The site on this ArpU family phage transcriptional regulator from Paenibacillus poses a problem of mixed chemistry. Its helices and an adjoining loop set hydrophobic side chains among charged and polar ones, so a binder has to cover greasy surface without leaving polar groups buried and unpaired. The starting design is a 113-residue nanobody, numbered sequentially along its chain, as is the target.

Target sequence: MLATINRAETRKRVESVLAVAKLYRKAGAVRREMRTTLAYIPRYHGATHKVGKPVEETAVHNVEREQYMKTVHDNVTKAIAHLGEAERGVIERCYLSPQNSTPDYLLCHEMNVSERTFRRIKARGVMELAFLLGLEVYAE

Starting nanobody: QVQLQESGGGLVQAGGSLRLSCAASGNISRFFRMGWYRQAPGKEREFVAAINIVFDPDYADSVKGRFTISRDNAKNTVYLQMNSLKPEDTAVYYCASSLFEYWGQGTQVTVSS

Backbone model:
Amino acid sequence: MLATINRAETRKRVESVLAVAKLYRKAGAVRREMRTTLAYIPRYHGATHKVGKPVEETAVHNVEREQYMKTVHDNVTKAIAHLGEAERGVIERCYLSPQNSTPDYLLCHEMNVSERTFRRIKARGVMELAFLLGLEVYAE
Amino acid sequence: QVQLQESGGGLVQAGGSLRLSCAASGNISRFFRMGWYRQAPGKEREFVAAINIVFDPDYADSVKGRFTISRDNAKNTVYLQMNSLKPEDTAVYYCASSLFEYWGQGTQVTVSS
């Protein structure tokens, strides 16, 4: 039978992916043509780890970083569209808002739900995204 | 619209190796995740390996250390290198894209004792 899901590690992977999608949205709200925006995204673990290449390879890396962020964002957006309305709303507000994080208690008030209900919806949304994006981590 | 086609299956003796290919008709760099699944007769389809653009590849416990997934975006192809094959690896192997939006037709792998 299948191993038990490591919820903490699974959540961390989902939140890392959502953070990249949020950064892509913020960069879209600020005029592009800037390498400094790309400097804020986490470096991804790639098989290509040769560093210090000439200038023309730097330009290729900038294009590759843009495509990477776009791919993450577009796939997150597709996965979110498969969520139920409540889960989608909580995920969008908690993780993808272009503003700085809004405290959970304010979001509960705005959405007219109890804190317990809010936490349950949020946890469900995160886990559903994990399965949709293939990010689940199994306990040993 | 993307079409996926597997190749590289066949008959091989235990301990042998095969390399499966999954060729895509479209640009695979747009997929967050691509994976290999397999199904033996009378059994449920099961996960084998997946490669994604953010984290290291994931492998089923039964294939860790023996199978390696990789991708070549320039060739729009995902590979599964299968070493130290066992009879229990006998199955039809399927390639799938993110969100299981697209599936290949499958390629038969048969490992004899």

All structures and binding effects here are computed estimates, still to be confirmed by experiment. Each trial makes one mutation in the template, the best nanobody so far.

Trial 1. In our computational screen, E101→D is predicted to leave binding about unchanged. In CDR3, E101 forms a salt bridge with target K78, which the shorter aspartate only grazes. A full bridge therefore seems dispensable. The template keeps E101.

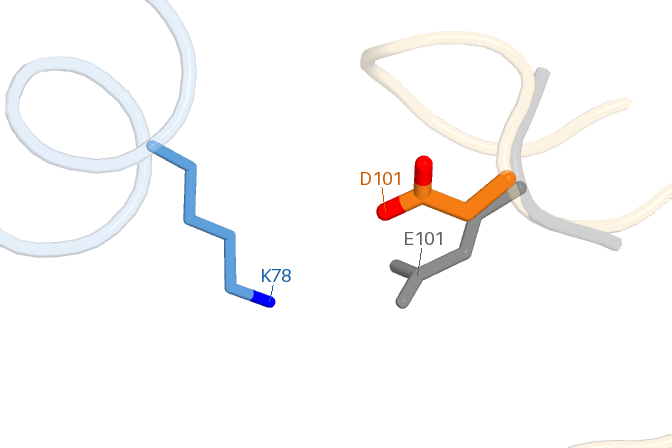
E101→D beside target K78, with the old side chain gray, the new one orange and target residues blue. Only one of the repeated predictions is pictured each time, with dashes for its possible hydrogen bonds; the text counts only contacts that most of the models share.

Trial 2. By the model's reckoning, the F55→G variant is a far weaker binder than the template. The CDR2 phenylalanine lies against target R13, S16, V17 and L135, while the variant cannot be placed reliably. Glycine removes the ring and loosens the backbone, and either could contribute. F55 stays.

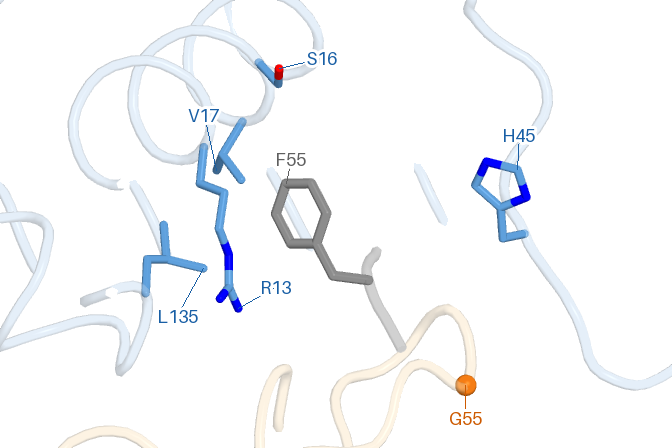
F55→G laid onto the template's pose, with target R13, S16, V17, H45 and L135.

Trial 3. Relative to the template, E101→P makes the nanobody a poorer predicted binder. The glutamate that pairs with target K78 is gone, and the binding geometry becomes uncertain. Since aspartate is tolerated with little contact, the cause may be proline's constraint on the CDR3 backbone or the complete loss of charge. E101 stays.

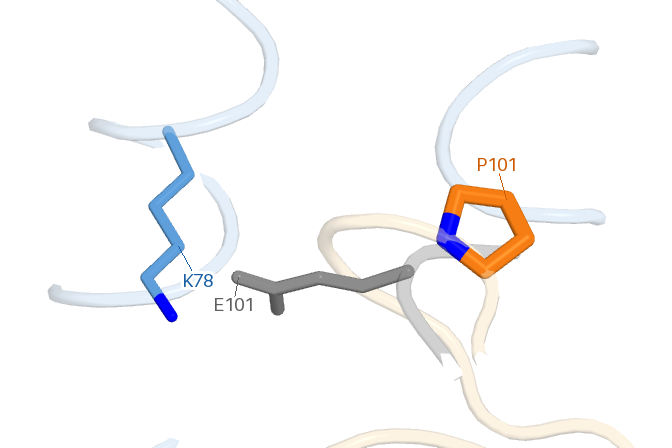
E101→P laid onto the template's pose, near target K78.

Trial 4. For the R33→H variant, predicted affinity falls. R33, in CDR1, rests against G134 in the target loop, and the histidine variant has no dependable placement. A shorter, mostly neutral side chain may not cover that stretch of backbone as arginine does. R33 is retained.

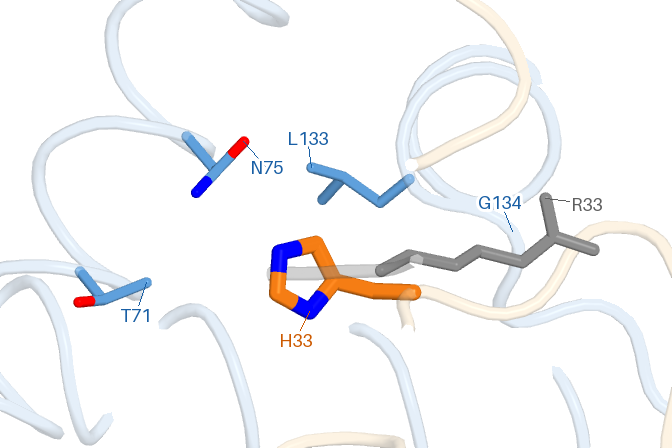
R33→H with target T71, N75, L133 and G134.

Trial 5. The predicted outcome of D58→Q is a loss of affinity. D58, in CDR2, makes a salt bridge with target R13. Neutral glutamine cannot supply that charge pairing, which may explain why the model settles on no clear arrangement. The template is unchanged.

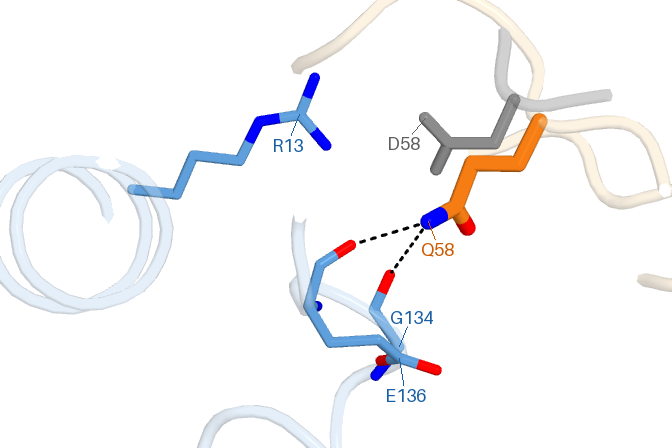
D58→Q with target R13, G134 and E136.

Trial 6. From what the model says, F100→R likely enhances binding. The CDR3 phenylalanine has no consistent contact with the target, whereas arginine hydrogen-bonds to the backbone of target F131. Its long, donor-rich side chain suits an exposed carbonyl, and this apparently outweighs nanobody F32 losing contact with target V72. R100 enters the template.

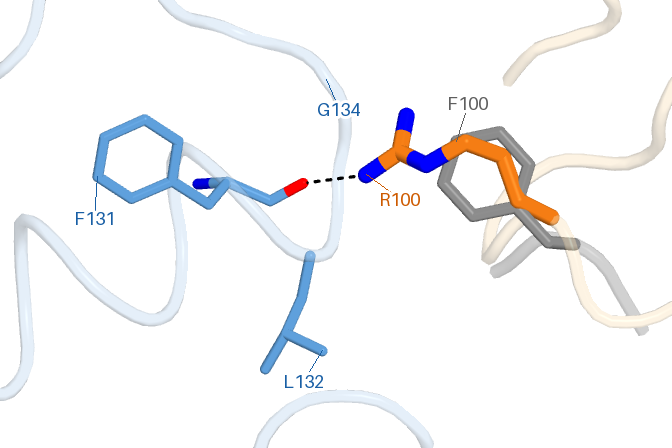
F100→R with target F131, L132 and G134.

Trial 7. Our screen predicts that N52→H strengthens binding. In CDR2, asparagine only brushes target R13, and histidine extends that light contact to G134 and L135. Nanobody F32 also regains target V72, while nanobody I53 loses it. A slightly better fit is plausible, though these small shifts do not clearly explain the gain. H52 is carried forward.

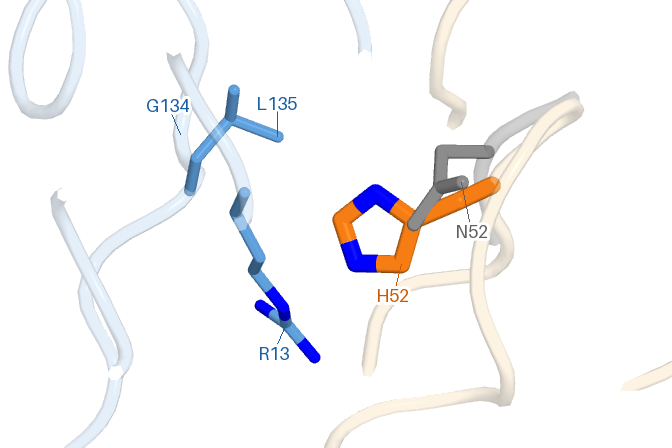
N52→H with target R13, G134 and L135.

Trial 8. The model rates the F55→L variant a much weaker binder than the template. Leucine keeps target R13 and L135 but not S16 or V17. Nanobody L99 gains target L132, but the D58 bridge to target R13 goes, as does a hydrogen bond that nanobody R33 now makes to the G134 backbone. Together with the glycine result, this suggests that the patch needs the ring's breadth as well as hydrophobicity. F55 stays.

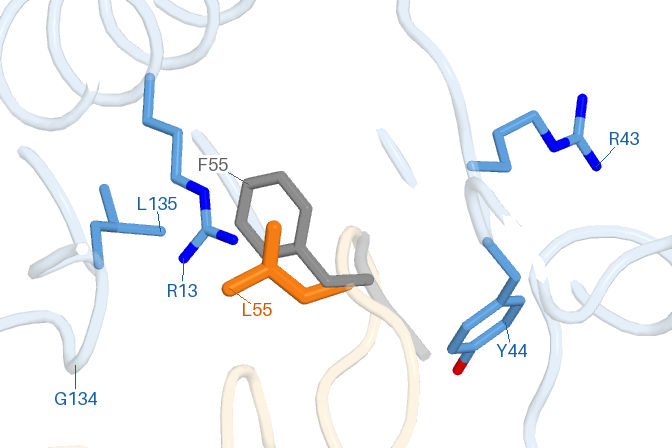
F55→L, with the template laid onto the variant's pose, and target R13, R43, Y44, G134 and L135.

Trial 9. Against the template, S98→L makes a far poorer predicted binder. The CDR3 serine hydrogen-bonds to target N75. Leucine instead presses on N75 and L133, and nanobody L99 shifts from target L133 to L132. Replacing a small polar partner of the asparagine with nonpolar bulk probably costs more than the packing returns. S98 is kept.

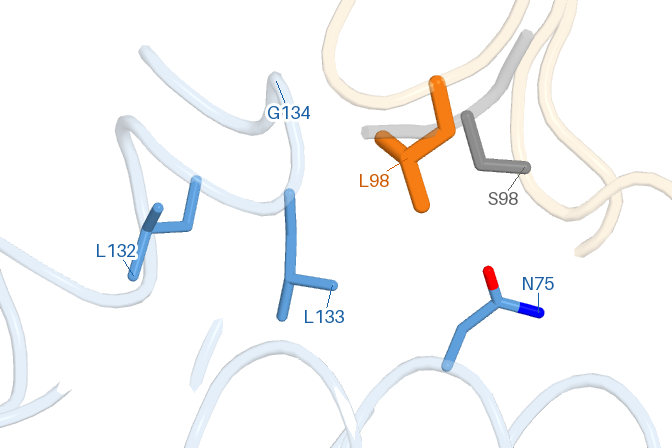
S98→L with target N75, L132, L133 and G134.

Trial 10. For R33→A, modelled affinity drops sharply. Arginine both covers target G134 and hydrogen-bonds to its backbone, while the alanine variant has no trustworthy placement. A methyl group offers neither reach nor a donor, so, as with histidine, the grip on the loop is probably lost. R33 stays.

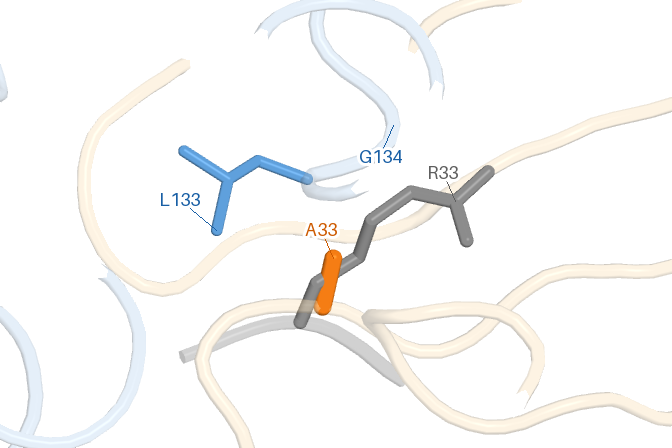
R33→A with target L133 and G134.

Trial 11. The predicted result of F32→Q is a large loss of affinity. This CDR1 ring sits among target V17, V72, N75, L133 and L135. Glutamine retains only N75, with a backbone hydrogen bond, and nanobody L99 trades target L133 for L132. Nanobody R30 gains a backbone hydrogen bond to N75 and R100 a salt bridge with target E136, but these polar additions apparently cannot replace the hydrophobic burial. F32 remains.

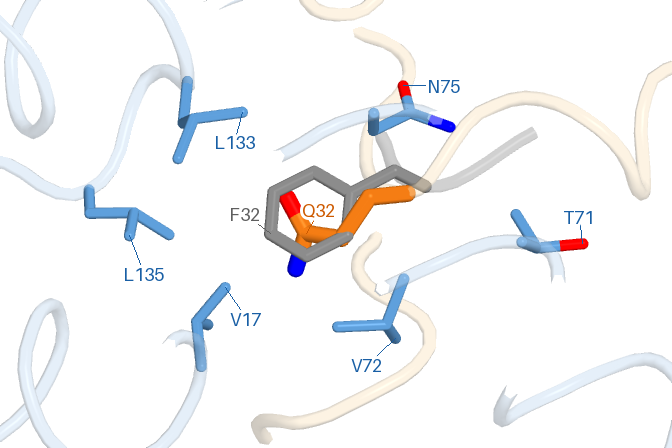
F32→Q with target V17, T71, V72, N75, L133 and L135.

Trial 12. According to the model, D58→Q, now made alongside H52 and R100, likely diminishes binding greatly. The salt bridge to target R13 gives way to glancing contact with G134 and E136, although nanobody I53 recovers target V72. Losses on both templates point to the value of the negative charge. D58 is kept.

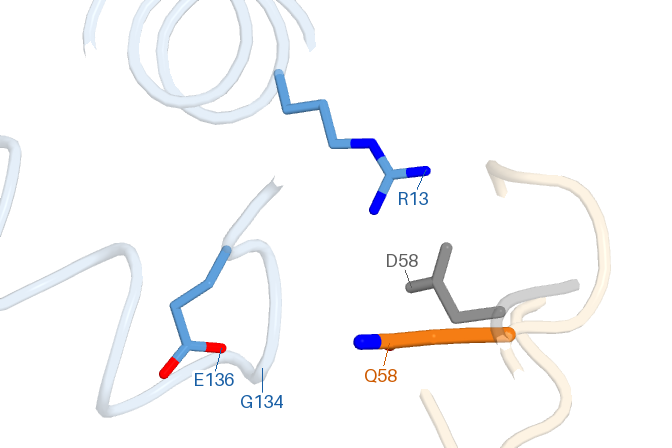
D58→Q on the updated template, with target R13, G134 and E136.

Trial 13. In the computational screen, R30→S is predicted to strengthen binding. The CDR1 arginine only skims target Q67, T71 and N75, whereas serine settles against T71. A compact side chain may fit this helix face better than a long, flexible one with no charged partner. S30 joins the template.

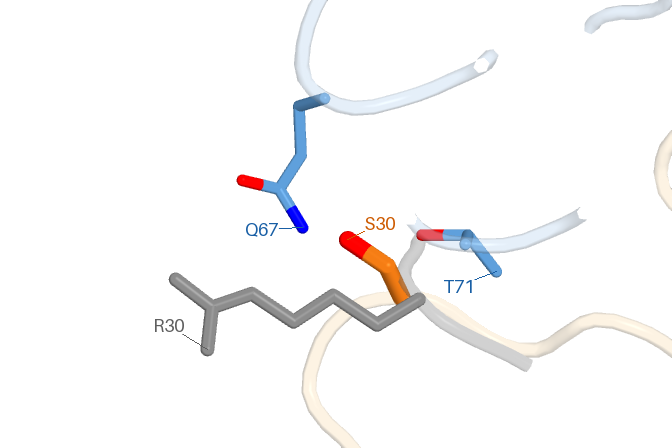
R30→S with target Q67 and T71.

Trial 14. By the model's estimate, the R33→G variant binds far more weakly than the template. Arginine's packing and hydrogen bond at target G134 have no side chain to replace them, and the complex is poorly defined. Histidine, alanine and glycine all suggest a need for arginine's length and donors. R33 stays.

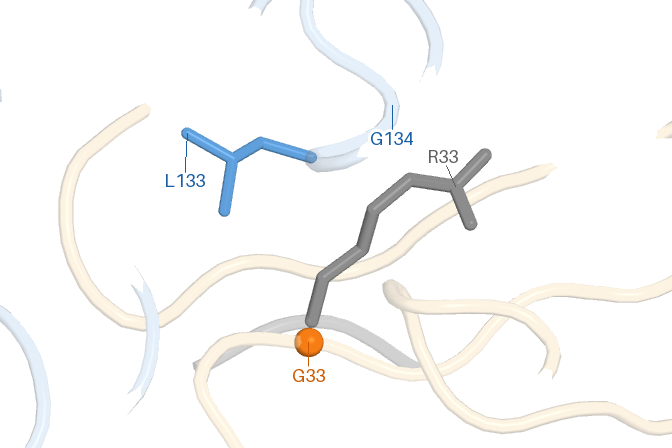
R33→G with target L133 and G134.

Trial 15. Compared with the template, P57→I gives a much poorer predicted binder. Neither residue at this CDR2 position holds a lasting target contact, and the only loss is nanobody L99 against target A79. The contacts do not explain so large an effect, though proline may shape the loop carrying F55 and D58. P57 is retained.

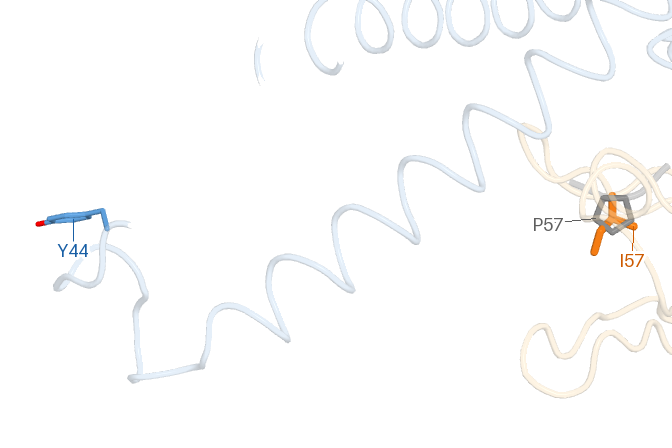
P57→I with target Y44.

Trial 16. For the H52→Y variant, computed affinity falls steeply. Histidine lightly touches target R13, G134 and L135. Tyrosine hydrogen-bonds to the G134 backbone and packs against L135, but nanobody F55 loses target S16. The larger ring may crowd F55, so this position seems to have room for histidine but little more. H52 stays.

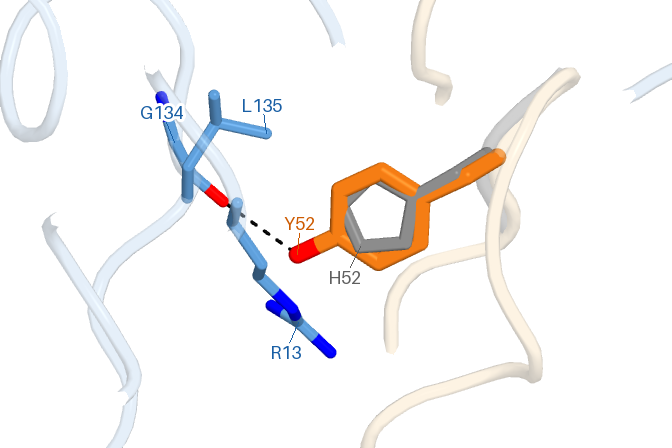
H52→Y with target R13, G134 and L135.

The best design overall is the template from trial 13, carrying F100→R, N52→H and R30→S. It is predicted to bind far better than the starting nanobody, with a confidently modelled interface.

Final nanobody: QVQLQESGGGLVQAGGSLRLSCAASGNISSFFRMGWYRQAPGKEREFVAAIHIVFDPDYADSVKGRFTISRDNAKNTVYLQMNSLKPEDTAVYYCASSLREYWGQGTQVTVSS

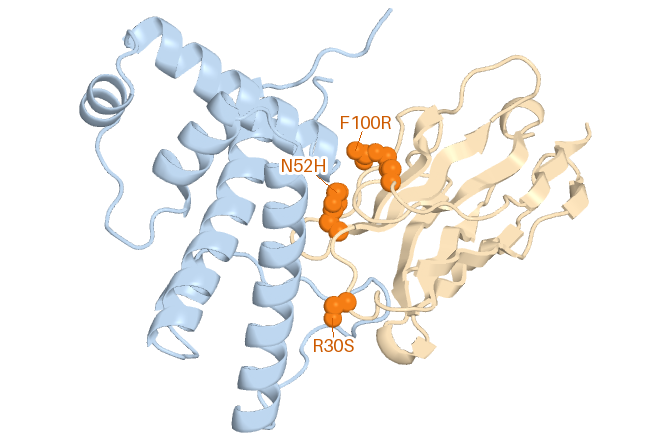
The final complex, with the target pale blue, the nanobody pale orange and the side chains that differ from the start as orange spheres.

The predictions favor a binder with two aromatic anchors: F32 among target V17, V72, N75, L133 and L135, and F55 across target R13, S16, V17 and L135. Nanobody I53 and V54 against target Y68, and L99 against K78, A79, L132 and L133, extend the hydrophobic surface, though no trial mutates them. Around this core, the model favors arginines that reach target backbone, R33 at G134 and R100 at F131 and L132, and an acidic D58 facing target R13. It prefers serine at nanobody positions 30 and 98, histidine at 52 and proline at 57, and accepts either acid at 101.

The changes to avoid, on these predictions, are shrinking either anchor or R33, neutralizing D58, putting proline at 101, swapping P57 for isoleucine, and adding leucine at 98 or tyrosine at 52. New contacts can accompany a large predicted loss when they come at the expense of existing ones.